Researcher: How does a small protein hold on to a largely greasy helical surface with charged groups scattered around it? That is the problem posed by this site on a putative NTP binding protein from Spiribacter salinus, which contains a STAS domain.

The target sequence: MTANDPAPVLSGEAPGELALAGSLRFADVTGLLETLPVGAGAYQVDLSGLGAVDSAGVALILEWRLRLEAAGGTLTITNPPQRLVRLAGIGGVAKLLGLKTNEWGTADA

The starting minibinder: SSEKDDFFDFLKLIKIKPLRKRGRHFLKKLLERIRKEHPELKKDIKKLEKAIDKLAEKIEELSEEEIEEKIKEIEKLAEEILNN

Structure prediction before any mutation:
Amino acid sequence: MTANDPAPVLSGEAPGELALAGSLRFADVTGLLETLPVGAGAYQVDLSGLGAVDSAGVALILEWRLRLEAAGGTLTITNPPQRLVRLAGIGGVAKLLGLKTNEWGTADA
Amino acid sequence: SSEKDDFFDFLKLIKIKPLRKRGRHFLKKLLERIRKEHPELKKDIKKLEKAIDKLAEKIEELSEEEIEEKIKEIEKLAEEILNN
Repeated sequence: MTANDPAPVLSGEAPGELALAGSLRFADVTGLLETLPVGAGAYQVDLSGLGAVDSAGVALILEWRLRLEAAGGTLTITNPPQRLVRLAGIGGVAKLLGLKTNEWGTADA
Repeated sequence: SSEKDDFFDFLKLIKIKPLRKRGRHFLKKLLERIRKEHPELKKDIKKLEKAIDKLAEKIEELSEEEIEEKIKEIEKLAEEILNN
């Protein structure tokens, strides 16, 4: 990498289909939180371009979900990194965030 | 270890005001999980929970140096309890 870890980039239509790429590290999260779109409607966020996710990243995703819920919106996450799902599981919010257990290799549910 | 590492990661979030509630949530859930899996640690886990709650309730009245000291105290307590 010729630069520091890539800053997070949120792209796409809000509400609608969005993508979040780059990294969600402690240093990057507070700035991104200030710019997150919030409103009614359905937000579908593709995380396939996301590299690193730490505890600050999972906290940001949960905060975003709660802000959307308060505004009458919904958040659907696609292609979550394994670490996001694990950390969401620790917080008991995997179901709230739509991170199903079958994404861990089981064929059921 | 990995429970201890997760604890320290979530504890850092207490220092970030807009994520402080999320950080407290994750810390609470992690400690509940540990208490369920290790009932012999119940008293010790309550000490950690009380320390975190006390810090979070007073954090806006503390200097940065006082916050760092309280975090270090909680980290030390966690090291003693979560020695995996």

Modeller: Every structure and every effect on binding here is a computer prediction, with nothing measured. The binder approaches with two helices and their connecting loop. Its F10, L13, L19 and F26 meet a stretch of target that includes S55, V58, A59 and I90, while its D6, D9 and R22 form salt bridges. Each round mutates the best design so far, the parent, and is compared with it.

Researcher: What comes of R to N at position 22 with R to Y at position 33, both in the binder's second helix?

Modeller: The pair is predicted to be harmful. R22 lies along the target's A59, L62 and L66 and pairs with E63. Asparagine hydrogen-bonds to E63 and the A59 backbone, but gives up the salt bridge and L66. Y33 loses arginine's faint touch on target I90.

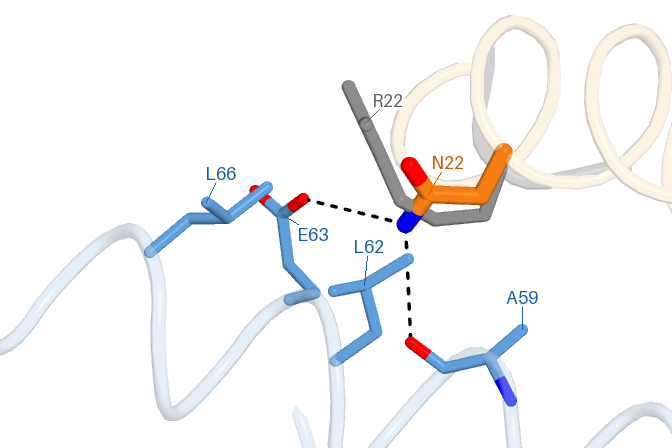
R to N at position 22 beside target A59, L62, E63 and L66, with the old side chain gray, the new one orange and the target blue. Here and below, any dashes link polar atoms that lie close in one sampled model; only those that persist from model to model count as bonds in the text.

Researcher: And R to K at position 22, with K to V at position 12 in the first helix?

Modeller: A large predicted loss. Lysine keeps the salt bridge to target E63 but misses L66. V12 still touches target F26, although binder L13 no longer does. Positive charge at 22 seems insufficient, but the valine may share the blame.

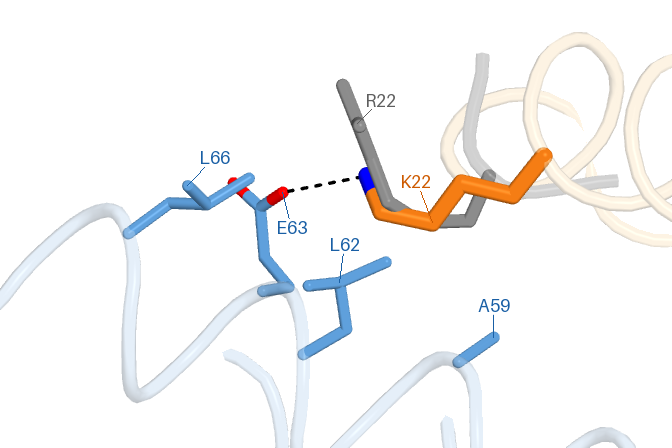
R to K at position 22, with target A59, L62, E63 and L66.

Researcher: How about F to I at position 10 and L to D at position 13?

Modeller: The calculation strongly disfavors them and finds no reliable docking. In the parent, F10 rests on target S55 and I90, and L13 on F26, S55, A56 and A59. Burying aspartate's charge there is probably costly, though isoleucine may contribute.

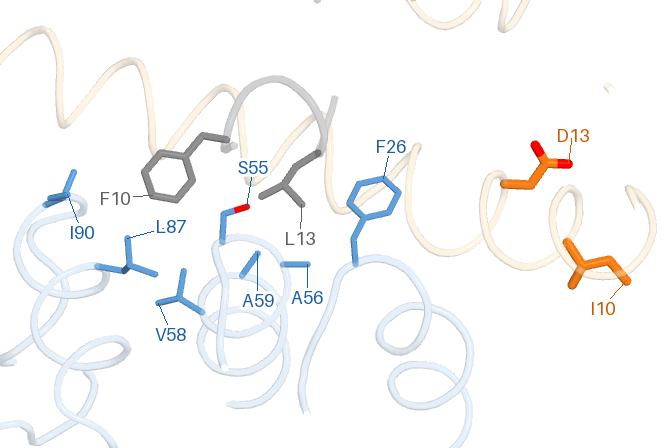
F to I at position 10 and L to D at position 13, overlaid on the parent's pose near target S55, A59 and I90.

Researcher: Suppose the mutations are nonpolar: L to F at position 13 and L to V at position 19.

Modeller: They are expected to reduce affinity sharply, and the binder's placement becomes uncertain. Both leucines normally meet target A59, with L19 also reaching L33 and E63. A ring might crowd one spot while valine underfills the other.

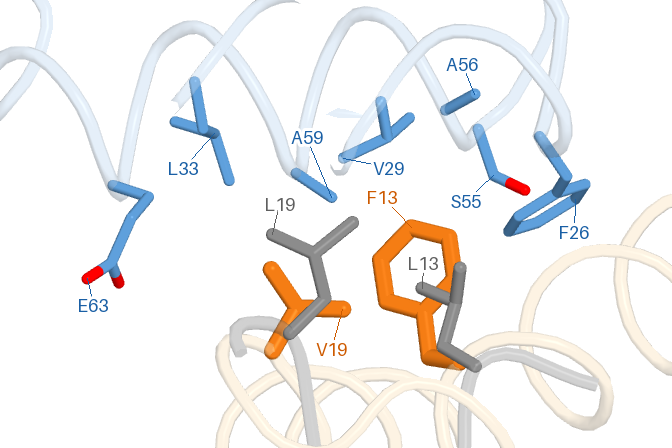
L to F at position 13 and L to V at position 19, with target F26, L33, A59 and E63.

Researcher: What about F to D at position 26 alone?

Modeller: That is predicted to be very harmful, leaving no dependable complex. Binder F26 covers target V58, L62, G91 and V93. Aspartate would presumably have to shed water there with no compensating charge.

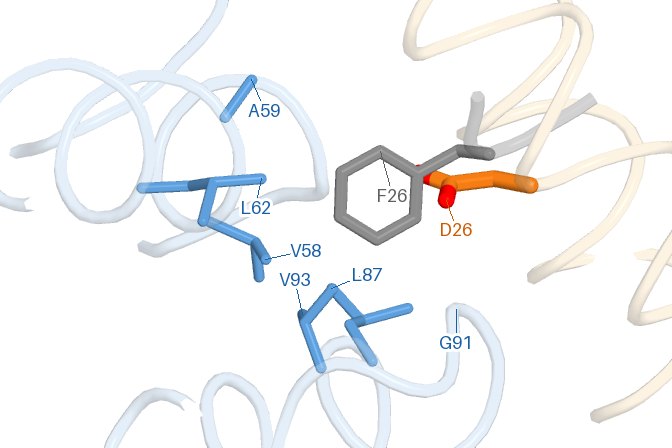
F to D at position 26, with target V58, L62, G91 and V93.

Researcher: And the opposite charge, F to R at position 26, with D to S at position 9?

Modeller: This underperforms badly in silico, with no trustworthy binding arrangement. Arginine brings charge to the same greasy patch. Serine also removes the charge through which D9, hydrogen-bonded to target S55, pairs with R83, so both could matter.

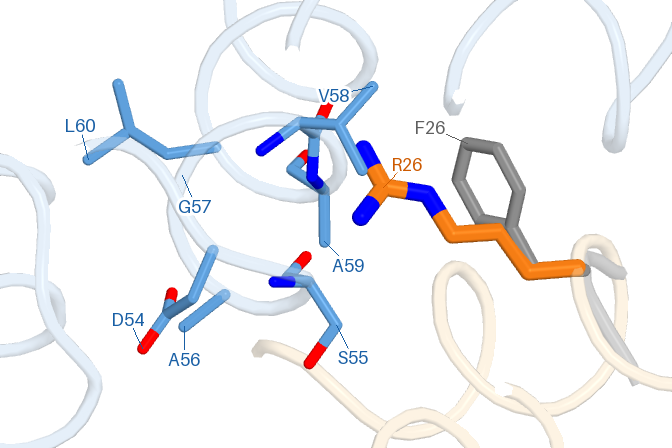
F to R at position 26, overlaid on the parent's pose near target S55, V58 and A59.

Researcher: What does F to I at position 26 do?

Modeller: It gives a predicted loss, milder than with aspartate. Isoleucine stays against target G91 but lets go of V58, L62 and V93. Being hydrophobic apparently isn't enough without reach.

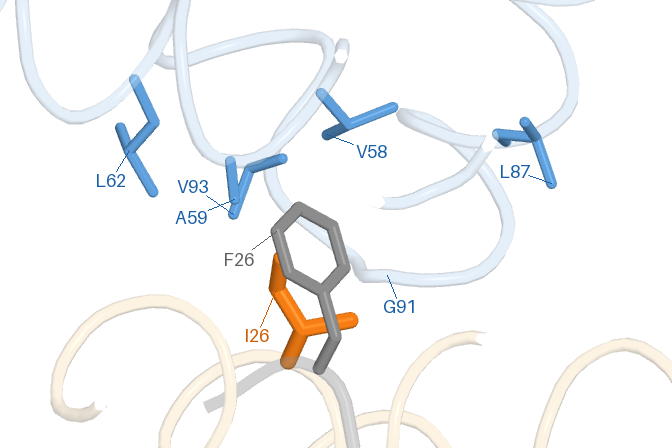
F to I at position 26, with target V58, L62, G91 and V93.

Researcher: How does L to F at position 13 fare alongside R to E at position 33?

Modeller: It is heavily disfavored by the calculation, which cannot settle on a complex. R33 only grazes target I90, whereas L13 sits close against S55, A56 and A59. Both variants with F13 lose, so I suspect the ring, although neither isolates it.

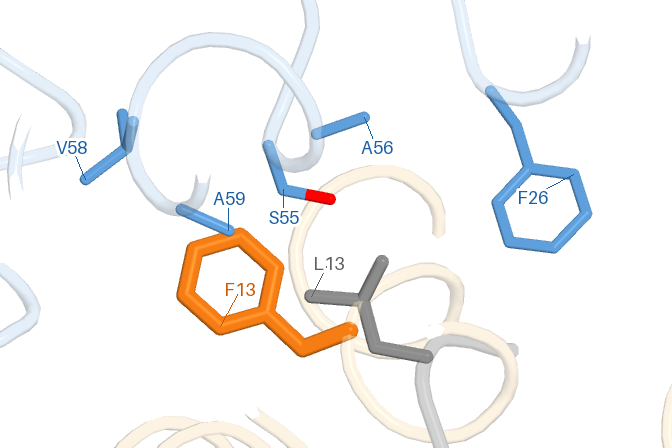
L to F at position 13, with target F26, S55, A56 and A59.

Researcher: Take L to R at position 13 and I to Y at position 16, in the loop.

Modeller: A steep predicted loss, without a credible docked structure. Both parent residues lean on target F26. Tyrosine could in principle pack against that ring, but arginine probably suits leucine's snug, uncharged spot poorly. Their effects can't be separated.

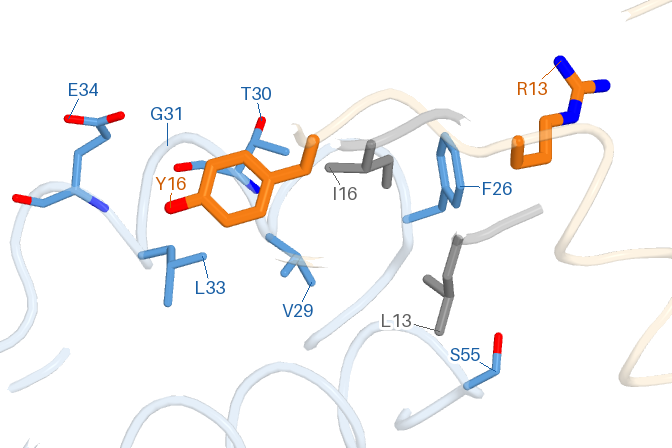
L to R at position 13 and I to Y at position 16, overlaid on the parent's pose near target F26, V29 and S55.

Researcher: What about K to W at position 12 and L to R at position 19?

Modeller: Affinity is expected to fall greatly, and the binding geometry is unresolved. K12 lies against target F26, and L19 against L33, A59 and E63. Arginine might pair with E63, but its charge would also sit beside nonpolar residues, and tryptophan adds considerable bulk.

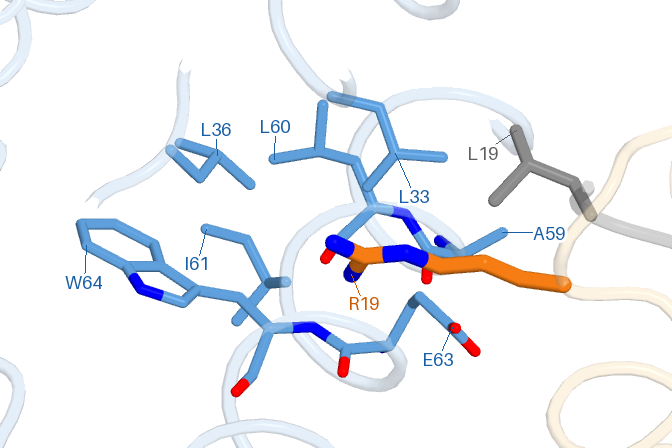
L to R at position 19, overlaid on the parent's pose near target L33, A59 and E63.

Researcher: And F to M at both position 10 and position 26?

Modeller: Together they are predicted to be helpful, and this becomes the parent. M10 keeps target I90 but leaves S55. M26 keeps V58 and G91, adds A59, and drops L62 and V93. Binder L13 also loses target F26, and L19 loses L33. The contacts don't explain the gain; perhaps flexible methionines seat the helices better.

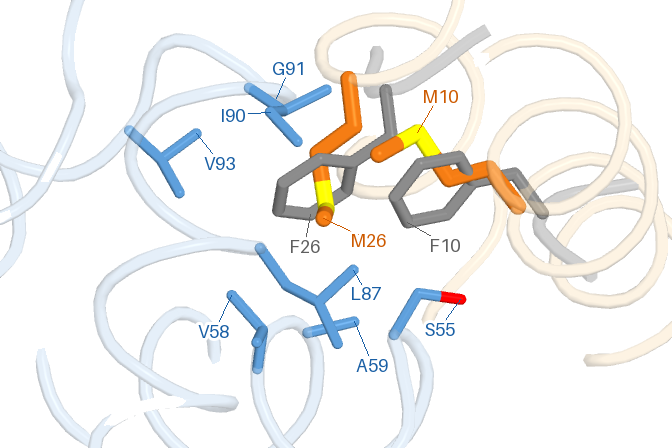
F to M at positions 26 and 10, with target V58, A59, I90 and G91.

Researcher: On that parent, what do K to M at position 12 and L to W at position 19 give?

Modeller: They underperform markedly in silico. M12 retains target F26, and W19 adds L33 and L60 to leucine's V29, A59 and E63. Yet binder L13 loses A59, I16 loses T30, and P18 loses L33. The big ring may be levering its neighbors away.

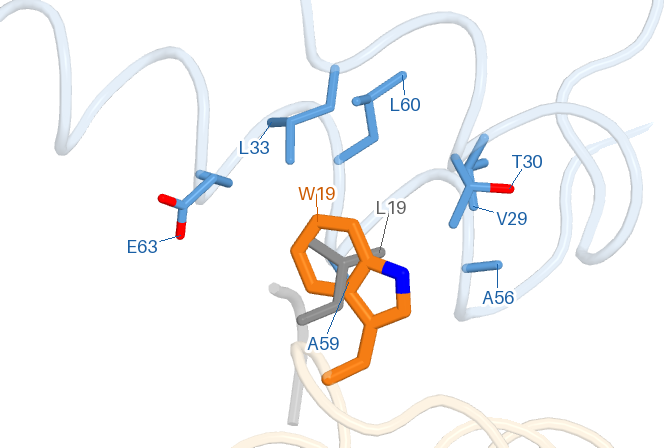
L to W at position 19, with target V29, L33, A59, L60 and E63.

Researcher: What about E to N at position 3 and D to Y at position 6, early in the first helix?

Modeller: A predicted gain, and both are carried forward. Y6 gives up aspartate's salt bridge to target R86, but lies against L87 as well as I90. Position 3 makes no lasting contact either way, so added nonpolar coverage is the likelier cause, though it isn't isolated.

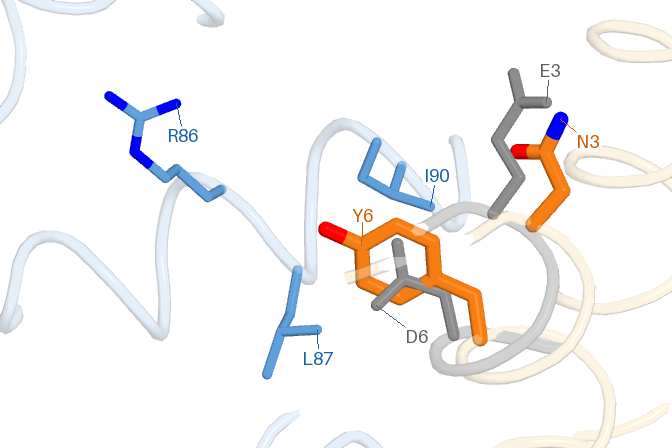
D to Y at position 6 and E to N at position 3, with target R86, L87 and I90.

Researcher: And K to Q at position 12 by itself?

Modeller: It is predicted to be harmless, but brings no advantage, so the parent stays. Glutamine touches target F26 as lysine does, while binder R33 slips off I90. The charge at 12 looks dispensable in this parent.

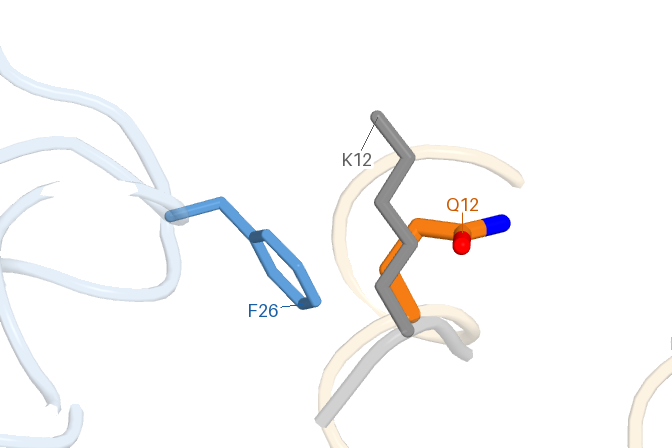
K to Q at position 12, with target F26.

Researcher: How about L to V at position 19 with H to V at position 25?

Modeller: The calculation disfavors them. V19 keeps target V29, A59 and E63 but misses L33, and position 25 only brushes G91 and V93 with either residue. Binder L13 and I16 pick up target F26 and V29, while L13 loses A56 and M26 loses A59. A shorter residue 19 may shift the seating.

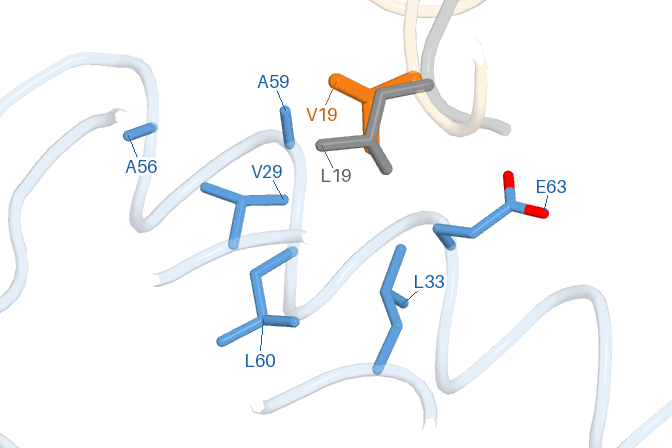
L to V at position 19, with target V29, L33, A59 and E63.

Researcher: What follows from D to E at position 9 and L to A at position 19?

Modeller: They are expected to reduce affinity substantially. E9 still hydrogen-bonds to target S55 and gains a salt bridge to R83, but remains near negatively charged D54. A19 scarcely reaches A59, and binder M10, M26 and R33 lose packing too. The cavity left by leucine probably outweighs the new ion pair.

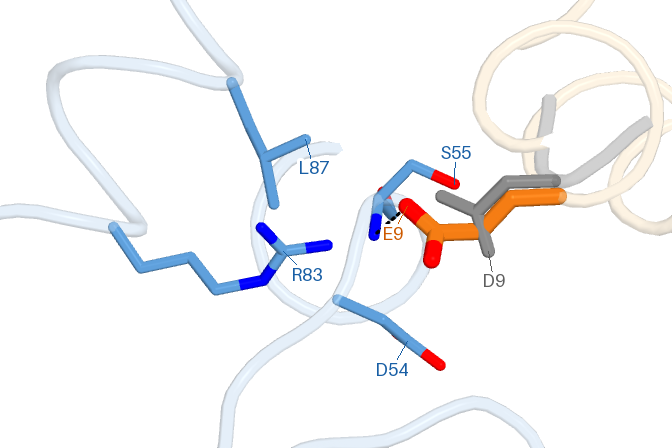
D to E at position 9, with target D54, S55, R83 and L87.

Researcher: And P to M at position 18 with L to V at position 30?

Modeller: These are predicted to be severely harmful, with no convincing placement. P18 touches target L33, and L30 just skims I90. Such modest contacts hardly explain it, so these residues may help shape the binder's second helix.

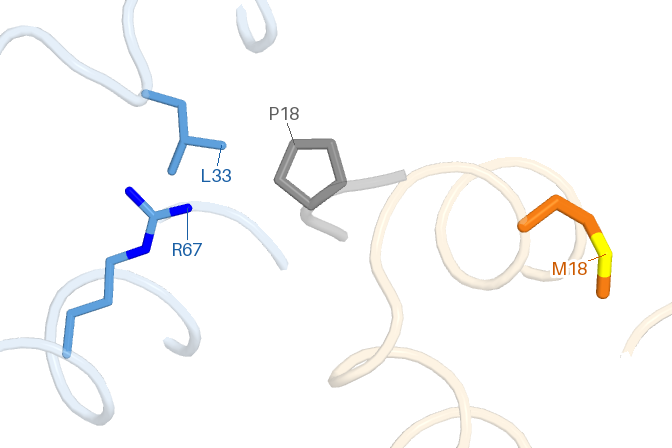
P to M at position 18, overlaid on the parent's pose near target L33 and R67.

Researcher: What does L to I at position 13 do alone?

Modeller: It is expected to enhance affinity, and it is kept. Isoleucine meets the same target S55, A56 and A59. Elsewhere, binder K12 gains a salt bridge to target D54, K15 reaches F26 and L19 reaches L60, while D9 loses a backbone hydrogen bond to S55. Moving the branch point without adding volume seems to improve the neighbors' fit.

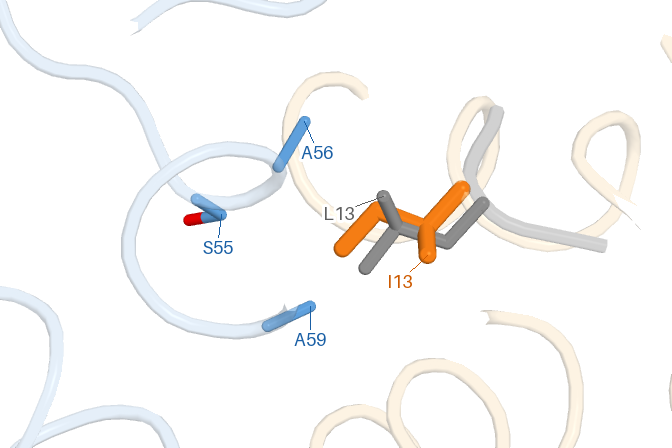
L to I at position 13, with target S55, A56 and A59.

Researcher: Which design is best overall?

Modeller: That one, carrying N3, Y6, M10, I13 and M26. It far outperforms the starting design in silico, with a confidently modelled interface.

Its sequence: SSNKDYFFDMLKIIKIKPLRKRGRHMLKKLLERIRKEHPELKKDIKKLEKAIDKLAEKIEELSEEEIEEKIKEIEKLAEEILNN

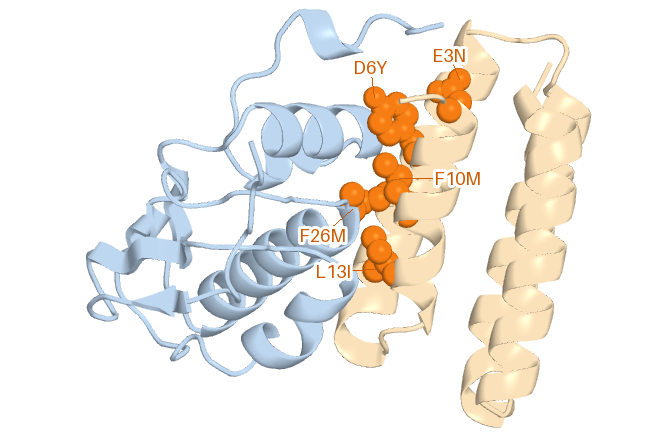
The final complex, with the target pale blue, the binder pale orange and side chains that differ from the start as orange spheres.

Researcher: So what does this target want from a binder?

Modeller: The predictions favor well-fitted aliphatic side chains around target A59: isoleucine at binder position 13, leucine at 19 and methionine at 26. Methionine at 10 and tyrosine at 6 cover target I90, though each arrives with another mutation. Around that core, they favor keeping binder R22 for its reach and salt bridge to target E63, D9 beside S55, and P18 against L33. Binder position 12 tolerates glutamine, although lysine ultimately pairs with target D54.

They disfavor charge or a short, branched side chain at 26. Mostly on the evidence of paired mutations, they also argue against charges or rings at 13 and 19, and against shrinking 19. An extra contact is no predicted advantage if neighboring residues lose their fit.